The site considered here, on a phage gp6-like head-tail connector protein from bacteria, posed a problem of mixed chemistry. Its helices exposed aliphatic and aromatic side chains close to hydroxyl groups and charges of both signs, so a binder had to cover nonpolar surface while accommodating polar neighbours.

The target sequence was: MWPTLSDCKAQCNIDDDNSFDDGVLVTYLFAAKNHIAVTLNRKIVDKTSDIINENDLALDTGAGDSLRLALLLIVGHWYLNRESTSTLTVKEVPMSFNALLQPYRVY

The starting binder, a nanobody (VHH), was: QVQLVESGGGLVQAGDSLRLSCAASGRTSDIAVVAWFRQAPGKEREFVAAIKWYNGNTYYADSVRGRFTISKDNAKNTVNLRMNSLKSEDTAIYYCAASGDFFLDWDGDPSEYDYWGQGTQVTVSS

Structure prediction before any mutation:
């Protein structure tokens, strides 16, 4: 459903058996999921069978591919920039992240 | 891929203790949650206990709370289930299961787990 820690490591070019940054990557994984849900203003569920409200979005649909990629992009972005302490904001996320989410956003 | 291998099952008497182990190998970065399930003859597979891999939070079915303890040994990539005060109704095949879903709900649904061991038999005689 959502990317695993192994998927995040692959995105960041980290060998799967290298656990040095696991804590940071897990933190980013949780933050990325929350950021996507807030950006979409929708509850995201794993399966279409889990949909309760009309605005819920299921990961087992075509939307799921876009959301999984968006998560990996933002995790990779934060990982690349993890040593920069002074100036990074949410506004500096990749343009492809916003493009992936735009069709699924509820205003 | 994750492989899970259970061990520690056997025949014991009511009131005894037993320790099950689940050894994980392969892509262990795909593990976010490890759980024990059990299946008695003629019954559905039921949730026993779970542990979140990275924060150690534990969850127990009401039927085992206070008697069973789930824990993990990070050095060995193993999850243990210590079963105390065993009863005849604890007789079942015990399965280790794992999910890569960091956001898994604790409702005990077996369909949420992607990796399964082959099971180990626990038999509690009176």
């Amino acid at each position: 459903m959502w990317p695993t820690l192994s998927d995040c490591k692959a995105q960041c070019n980290i060998d799967d058996d290298n656990s040095f940054d696991d804590g940071v990557l897990v933190t980013y994984l949780f933050a990325a999921k929350n950021h996507i849900a807030v950006t979409l203003n929708r509850k995201i569920v794993d399966k279409t069978s889990d949909i309760i409200n009309e605005n819920d979005l299921a990961l087992d649909t075509g939307a799921g591919d876009s959301l999984r990629l968006a998560l990996l992009l933002i995790v990779g972005h934060w990982y690349l920039n993890r040593e920069s302490t002074s100036t990074l904001t949410v506004k500096e996320v990749p343009m492809s992240f916003n493009a992936l989410l735009q069709p699924y956003r509820v205003y | 891929q994750v492989q899970l291998v259970e061990s520690g099952g056997g025949l014991v008497q009511a009131g005894d203790s037993l320790r099950l182990s689940c050894a994980a190998s392969g892509r262990t970065s795909d593990i976010a949650v490890v759980a024990w399930f059990r299946q008695a003859p003629g019954k559905e597979r039921e949730f026993v206990a779970a542990i979140k891999w990275y924060n150690g939070n534990t969850y127990y079915a009401d039927s085992v709370r206070g008697r069973f303890t789930i824990s993990k040994d990070n050095a060995k990539n193993t999850v243990n289930l210590r079963m105390n005060s065993l009863k005849s109704e604890d007789t079942a095949i015990y399965y280790c299961a794992a999910s890569g879903d960091f956001f898994l709900d604790w409702d005990g649904d077996p369909s949420e787990y992607d990796y399964w061991g082959q099971g180990t038999q626990v038999t509690v005689s009176s």

Residues were numbered sequentially along each chain, not by an antibody scheme. All structures and changes in binding were computed, not measured. Each variant was compared with the parent sequence, meaning the best design up to that point, and every replacement was made in the binder.

The first replacement, F103N in CDR3, seemed in the prediction to hurt binding. The phenylalanine had rested against target W2, L29, F30 and K33, whereas the variant could not be placed reliably. A small amide was presumably a poor substitute for a ring on this largely nonpolar surface.

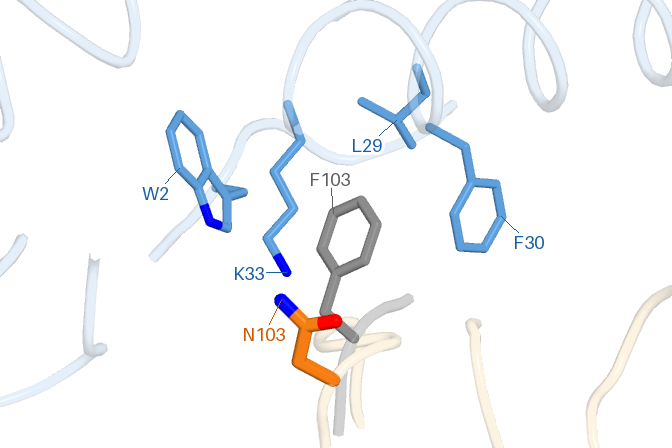
F103N laid onto the parent's pose near target W2, L29, F30 and K33, with the old side chain gray, the new one orange and target residues blue. Only one of the repeated predictions is pictured each time, with dashes for its possible hydrogen bonds; a bond that most other predictions lack is treated as absent in the text.

In the case of D30N/Y54L, predicted binding suffered. In the parent, D30 of CDR1 hydrogen-bonded to target T4 and S6, and Y54 of CDR2 lay against target L5 and V26. No dependable arrangement emerged for the variant, and the loss could not be assigned to either replacement alone.

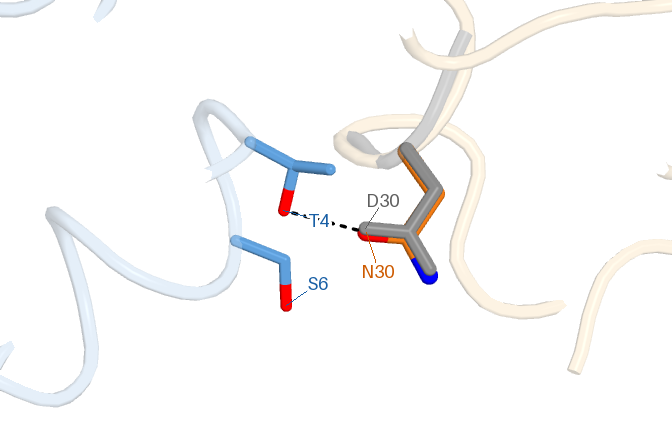
D30N beside target T4 and S6.

Against the parent sequence, S99T/D101N in CDR3 was predicted to be stronger. D101 had held a negative charge near target D46, while the neutral N101 hydrogen-bonded to that residue and packed against target M1. T99 only grazed M1, where serine had made no lasting contact. Exchanging repulsion for a hydrogen bond was the likelier explanation, although the two replacements were not separated here. Both were carried forward.

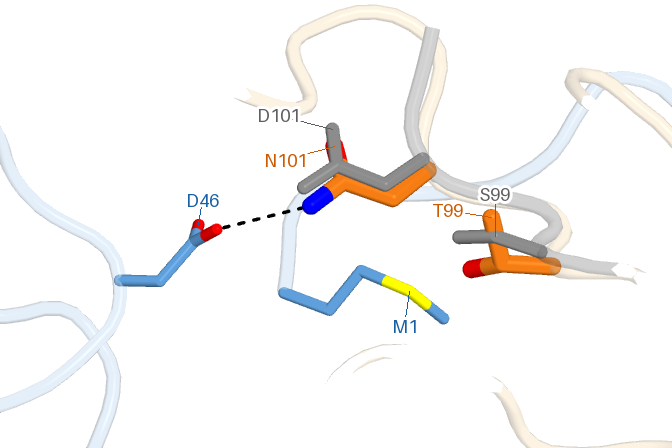
S99T/D101N with target M1 and D46.

With E112D in CDR3, the modelled target was engaged better than by the parent. Glutamate had formed a salt bridge with target K47 but also approached target D46. Aspartate, one methylene shorter, kept the bridge without that approach, which apparently outweighed the loss of a backbone hydrogen bond from binder D30 to target S6. E112D joined the parent sequence.

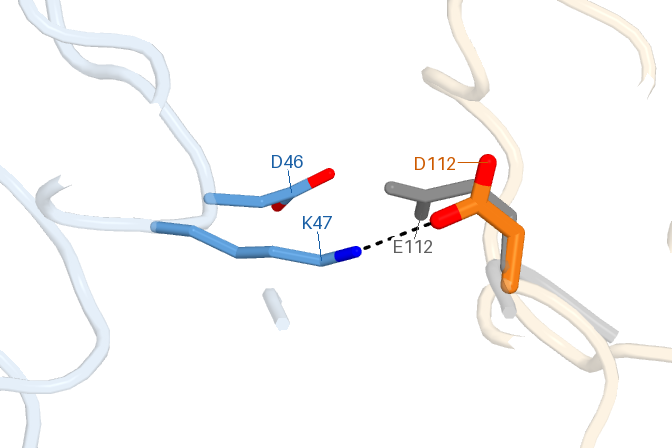
E112D with target D46 and K47.

The Y54V variant was predicted to bind the target worse. Tyrosine had packed against target L5, whereas valine merely brushed target V26. In this setting the shorter side chain seemed to cover too little surface, and new packing between binder D30 and target T4 did not compensate.

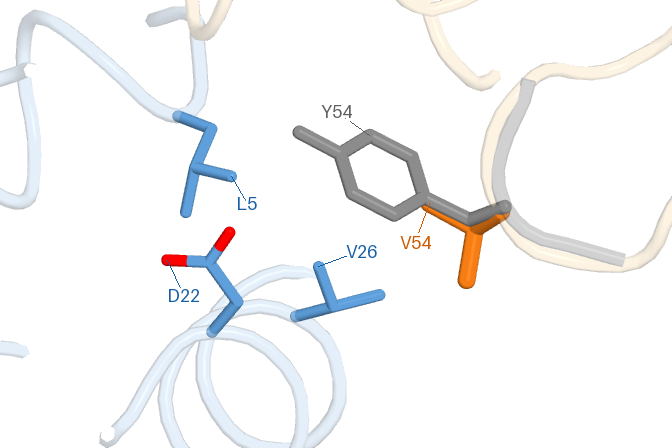
Y54V near target L5, D22 and V26.

With G26S/S29G in CDR1, computed binding fell. Neither residue at position 26 held a steady contact, but S29 had nestled against target L5, S6 and K9, hydrogen-bonding to K9 and to the backbones of S6 and D16. Glycine only skimmed target T4, L5 and S6. Binder R27 also lost its hydrogen bond to S6, and binder Y54 its packing against L5. Removal of the serine was the more plausible cause, though it was not tested alone.

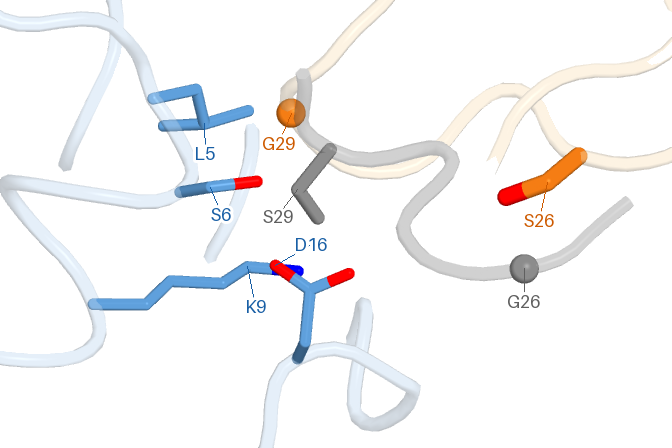
G26S/S29G with target L5, S6, K9 and D16.

The reversion N101D appeared to hurt modelled binding severely. Packing against target M1 survived, but the hydrogen bond to target D46 gave way to two carboxylates in proximity. Because asparagine and aspartate are nearly identical in shape, this single replacement pointed to charge and hydrogen bonding, and supported a role for N101 in the earlier gain.

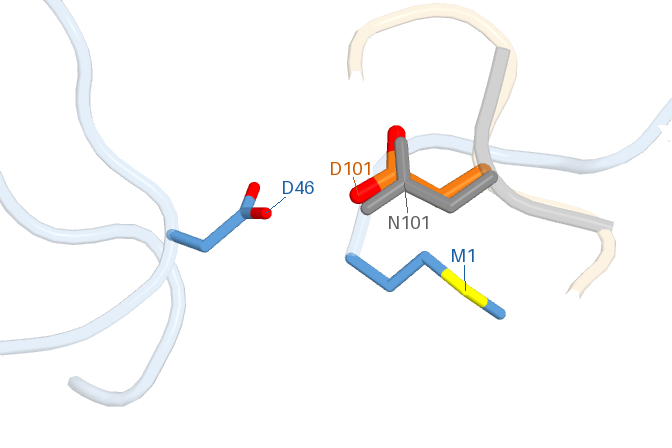
N101D with target M1 and D46.

For S29I/F102S, predicted binding suffered greatly, and the position of the binder became uncertain. Isoleucine could not supply the hydroxyl of binder S29, while serine removed a CDR3 ring that had spanned target L5, V26, L29 and F30. Either change could have been responsible.

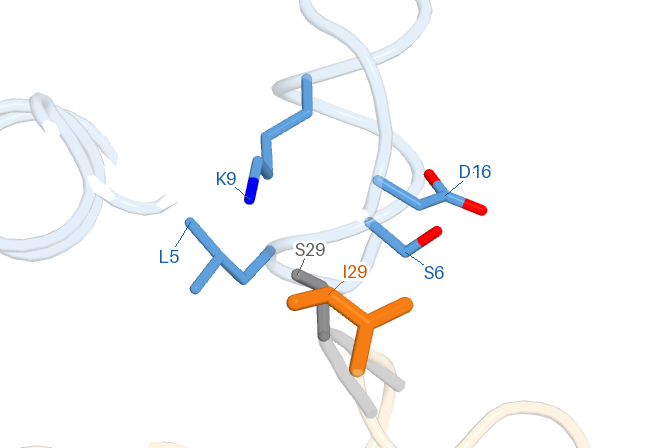
S29I near target L5, S6, K9 and D16.

Relative to the parent, F103L was computed to be far weaker. Leucine still met target W2, F30 and K33 but no longer reached target L29. In CDR1, R27 and S29 lost hydrogen bonds to target S6, and the gains elsewhere (binder D30 against target T4, and a salt bridge from binder D109 to target K47) did not offset this. Hydrophobicity alone thus seemed insufficient at position 103, where the reach and flatness of a ring probably mattered.

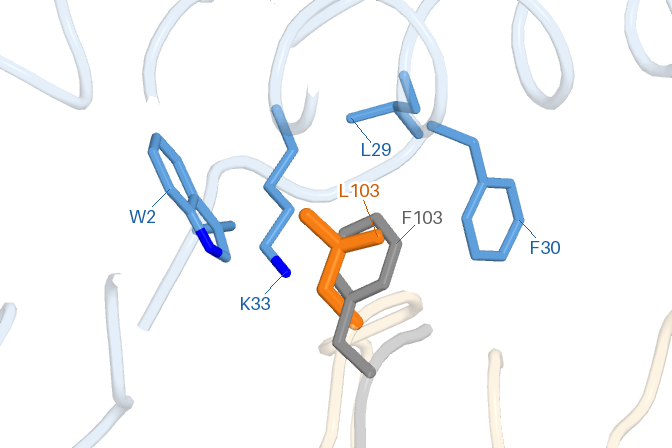
F103L with target W2, L29, F30 and K33.

With R27N/Y54N, the target was predicted to be engaged much less well. R27 had hydrogen-bonded to target S6 and lain against target D16, and Y54 had touched target L5. Short amides might have preserved neither role, but the modelled complex was too uncertain to show which mattered.

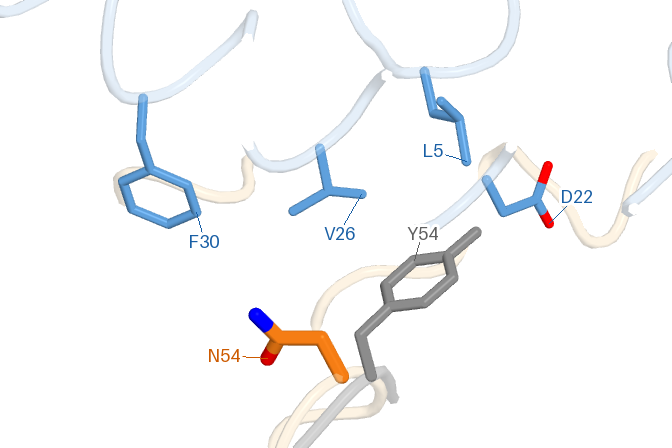
Y54N near target L5, D22, V26 and F30.

The N101I variant was expected to bind far worse, and yielded no trustworthy geometry. Isoleucine might have suited target M1, but it had no side-chain donor for target D46. Together with N101D, this suggested that the position needed a hydrogen-bond donor and not merely the absence of charge.

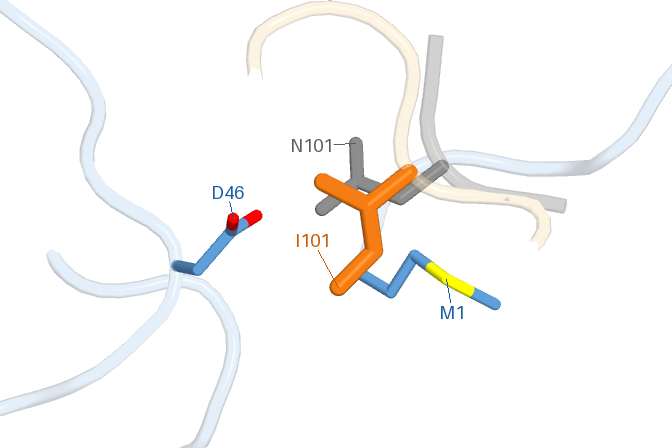
N101I laid onto the parent's pose near target M1 and D46.

With D30N alone, predicted binding stayed about level, and the parent was retained. Asparagine kept the hydrogen bond to target T4, so the negative charge appeared dispensable. This cast suspicion on Y54L in the earlier pair, although the parent sequence had since changed.

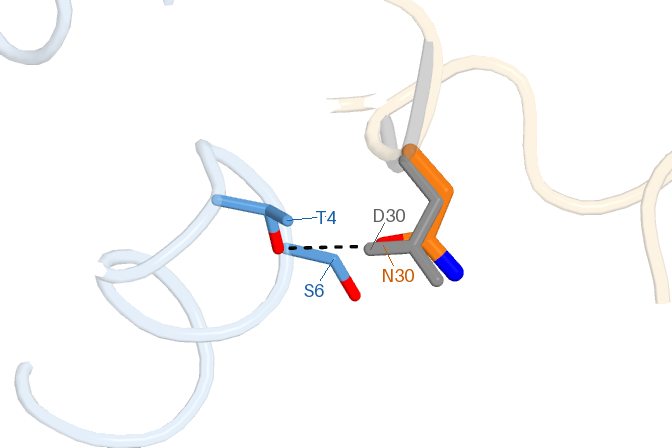
D30N with target T4 and S6.

R27K/D30K seemed, as modelled, to hurt binding. K27 remained against target D16 but lacked the hydrogen bond of arginine to target S6, and K30 lost the bond to target T4, only grazing T4 and S6. Binder S29 gained a bond to D16 while giving up those to the D16 backbone and target K9. The lysines apparently disturbed the polar network of CDR1, in proportions that could not be separated.

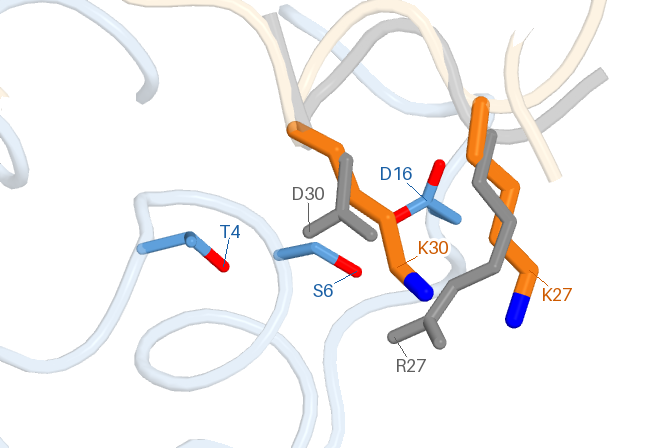
R27K/D30K with target T4, S6 and D16.

In the case of S29L/D109Q, computed binding suffered heavily, and no credible complex was obtained. D109 in CDR3 had made no persistent contact in the parent, so suspicion fell on position 29. Leucine was bulkier than serine and, like glycine and isoleucine, lacked its hydroxyl.

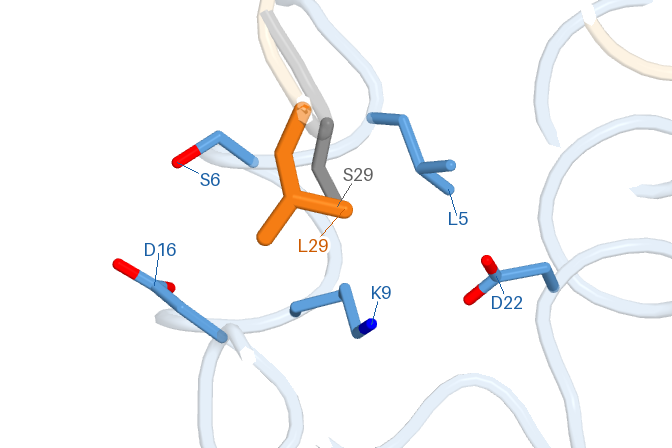
S29L near target L5, S6, K9, D16 and D22.

Compared with the parent, G100K in CDR3 was predicted to be stronger. Glycine had made only glancing contact with target M1 and T4, whereas lysine packed against T4. Binder F102 also gained contact with T4 while leaving target V26. No salt bridge appeared, so the benefit may have come from added packing. G100K was carried forward.

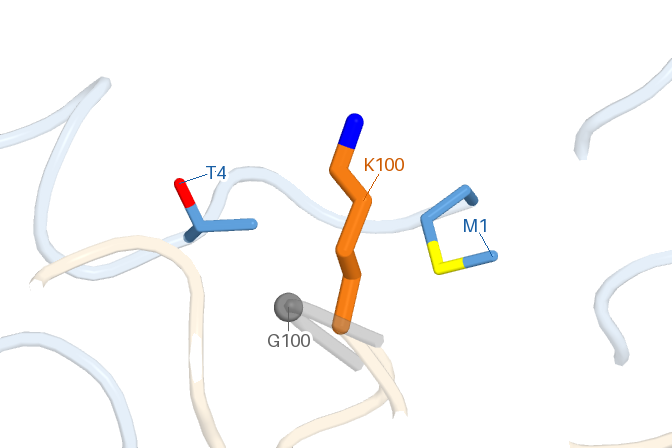
G100K with target M1 and T4.

With F103Y, the modelled target was engaged far worse, and the binding mode was no longer well defined. The only addition was a hydroxyl on the ring that had contacted target W2, L29, F30 and K33. The site may have lacked room for this group, or a partner to repay its removal from water.

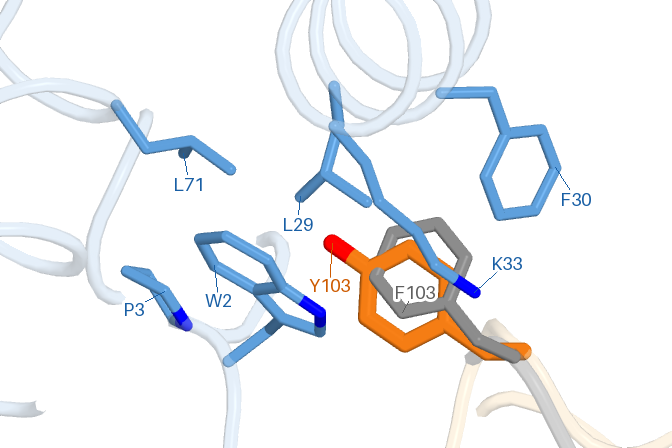
F103Y near target W2, P3, L29, F30, K33 and L71.

The K100R variant was predicted to bind about as well as the parent. Arginine packed against target M1 instead of T4, suggesting that either long, basic side chain could find useful surface here. Lysine was retained.

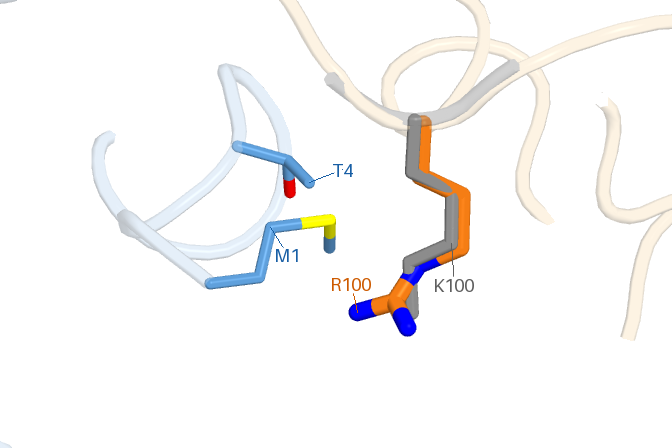
K100R with target M1 and T4.

With K100D/N101D, predicted binding fell sharply, and the binder could not be located with confidence. The pair removed the lysine that had lain against target T4 and put a carboxylate back at the position facing target D46. Since N101D had been very damaging by itself, the share of K100D remained unknown.

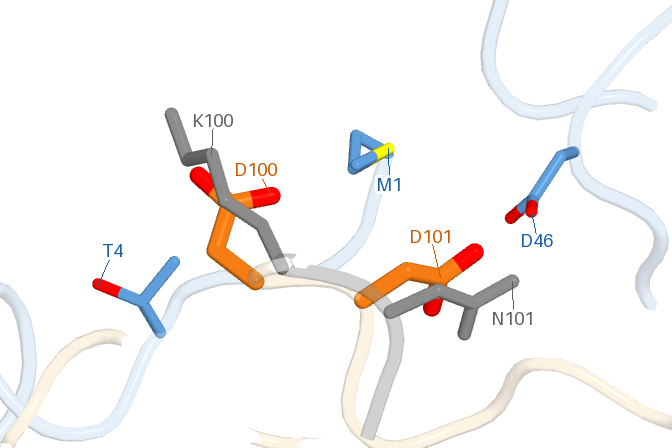
K100D/N101D near target M1, T4 and D46.

Y54V/N55G in CDR2 seemed to help predicted binding. Tyrosine had contacted target L5 and V26, and valine now packed against target D22 and V26, while position 55 made no stable contact before or after. Y54V alone had been unfavorable, so glycine may have let the loop seat the valine differently. The parent had also acquired K100 in the interim, however, and the contacts could not distinguish these explanations. Both replacements were kept.

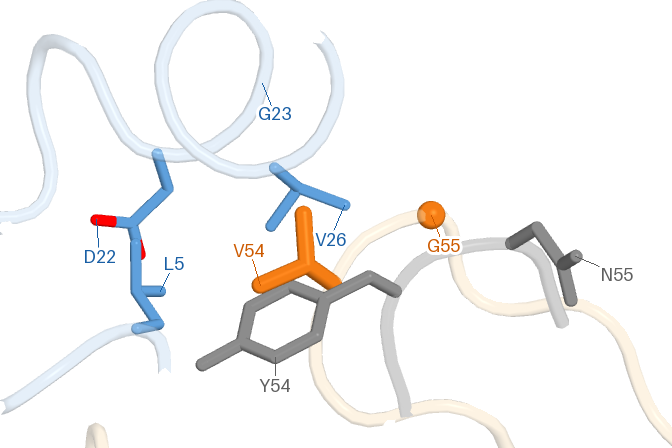
Y54V/N55G with target L5, D22, G23 and V26.

The best design overall therefore carried Y54V/N55G/S99T/G100K/D101N/E112D. It had a confidently modelled interface and was predicted to bind far better than the starting nanobody.

Its sequence was: QVQLVESGGGLVQAGDSLRLSCAASGRTSDIAVVAWFRQAPGKEREFVAAIKWVGGNTYYADSVRGRFTISKDNAKNTVNLRMNSLKSEDTAIYYCAATKNFFLDWDGDPSDYDYWGQGTQVTVSS

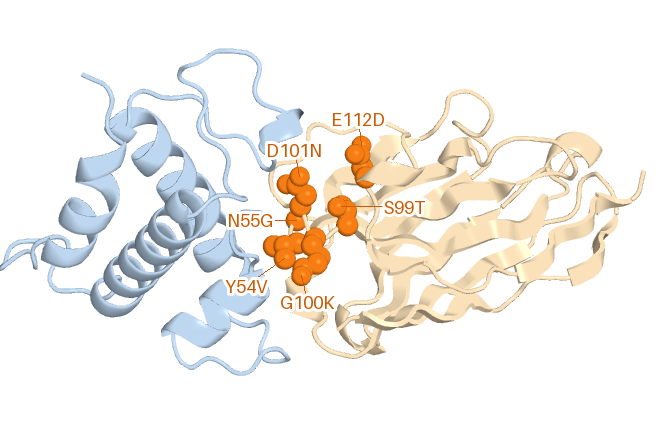
The final complex, with the target pale blue, the binder pale orange and side chains that differ from the start shown as orange spheres.

Taken together, the predictions favored a nonpolar core formed by binder F102 and F103 over target W2, L5, L29 and F30. Position 103 called specifically for phenylalanine among the residues tried, whereas the need for F102 was inferred from its contacts and a double replacement. In CDR1 they favored a small hydroxyl side chain at position 29 near target K9 and D16, arginine at 27 to reach target S6, and aspartate or asparagine at 30 for target T4, although positions 27 and 29 were never varied alone.

Near target D46, the predictions favored a neutral hydrogen-bond donor at binder position 101 and a short acid at 112, with a long, basic side chain at 100 against target M1 or T4. Valine at 54 was favored only alongside G55 and K100. The features to avoid were a carboxylate close to target D46, an aliphatic residue at binder position 101, a smaller or hydroxylated residue at 103, and probably any loss of the serine at 29.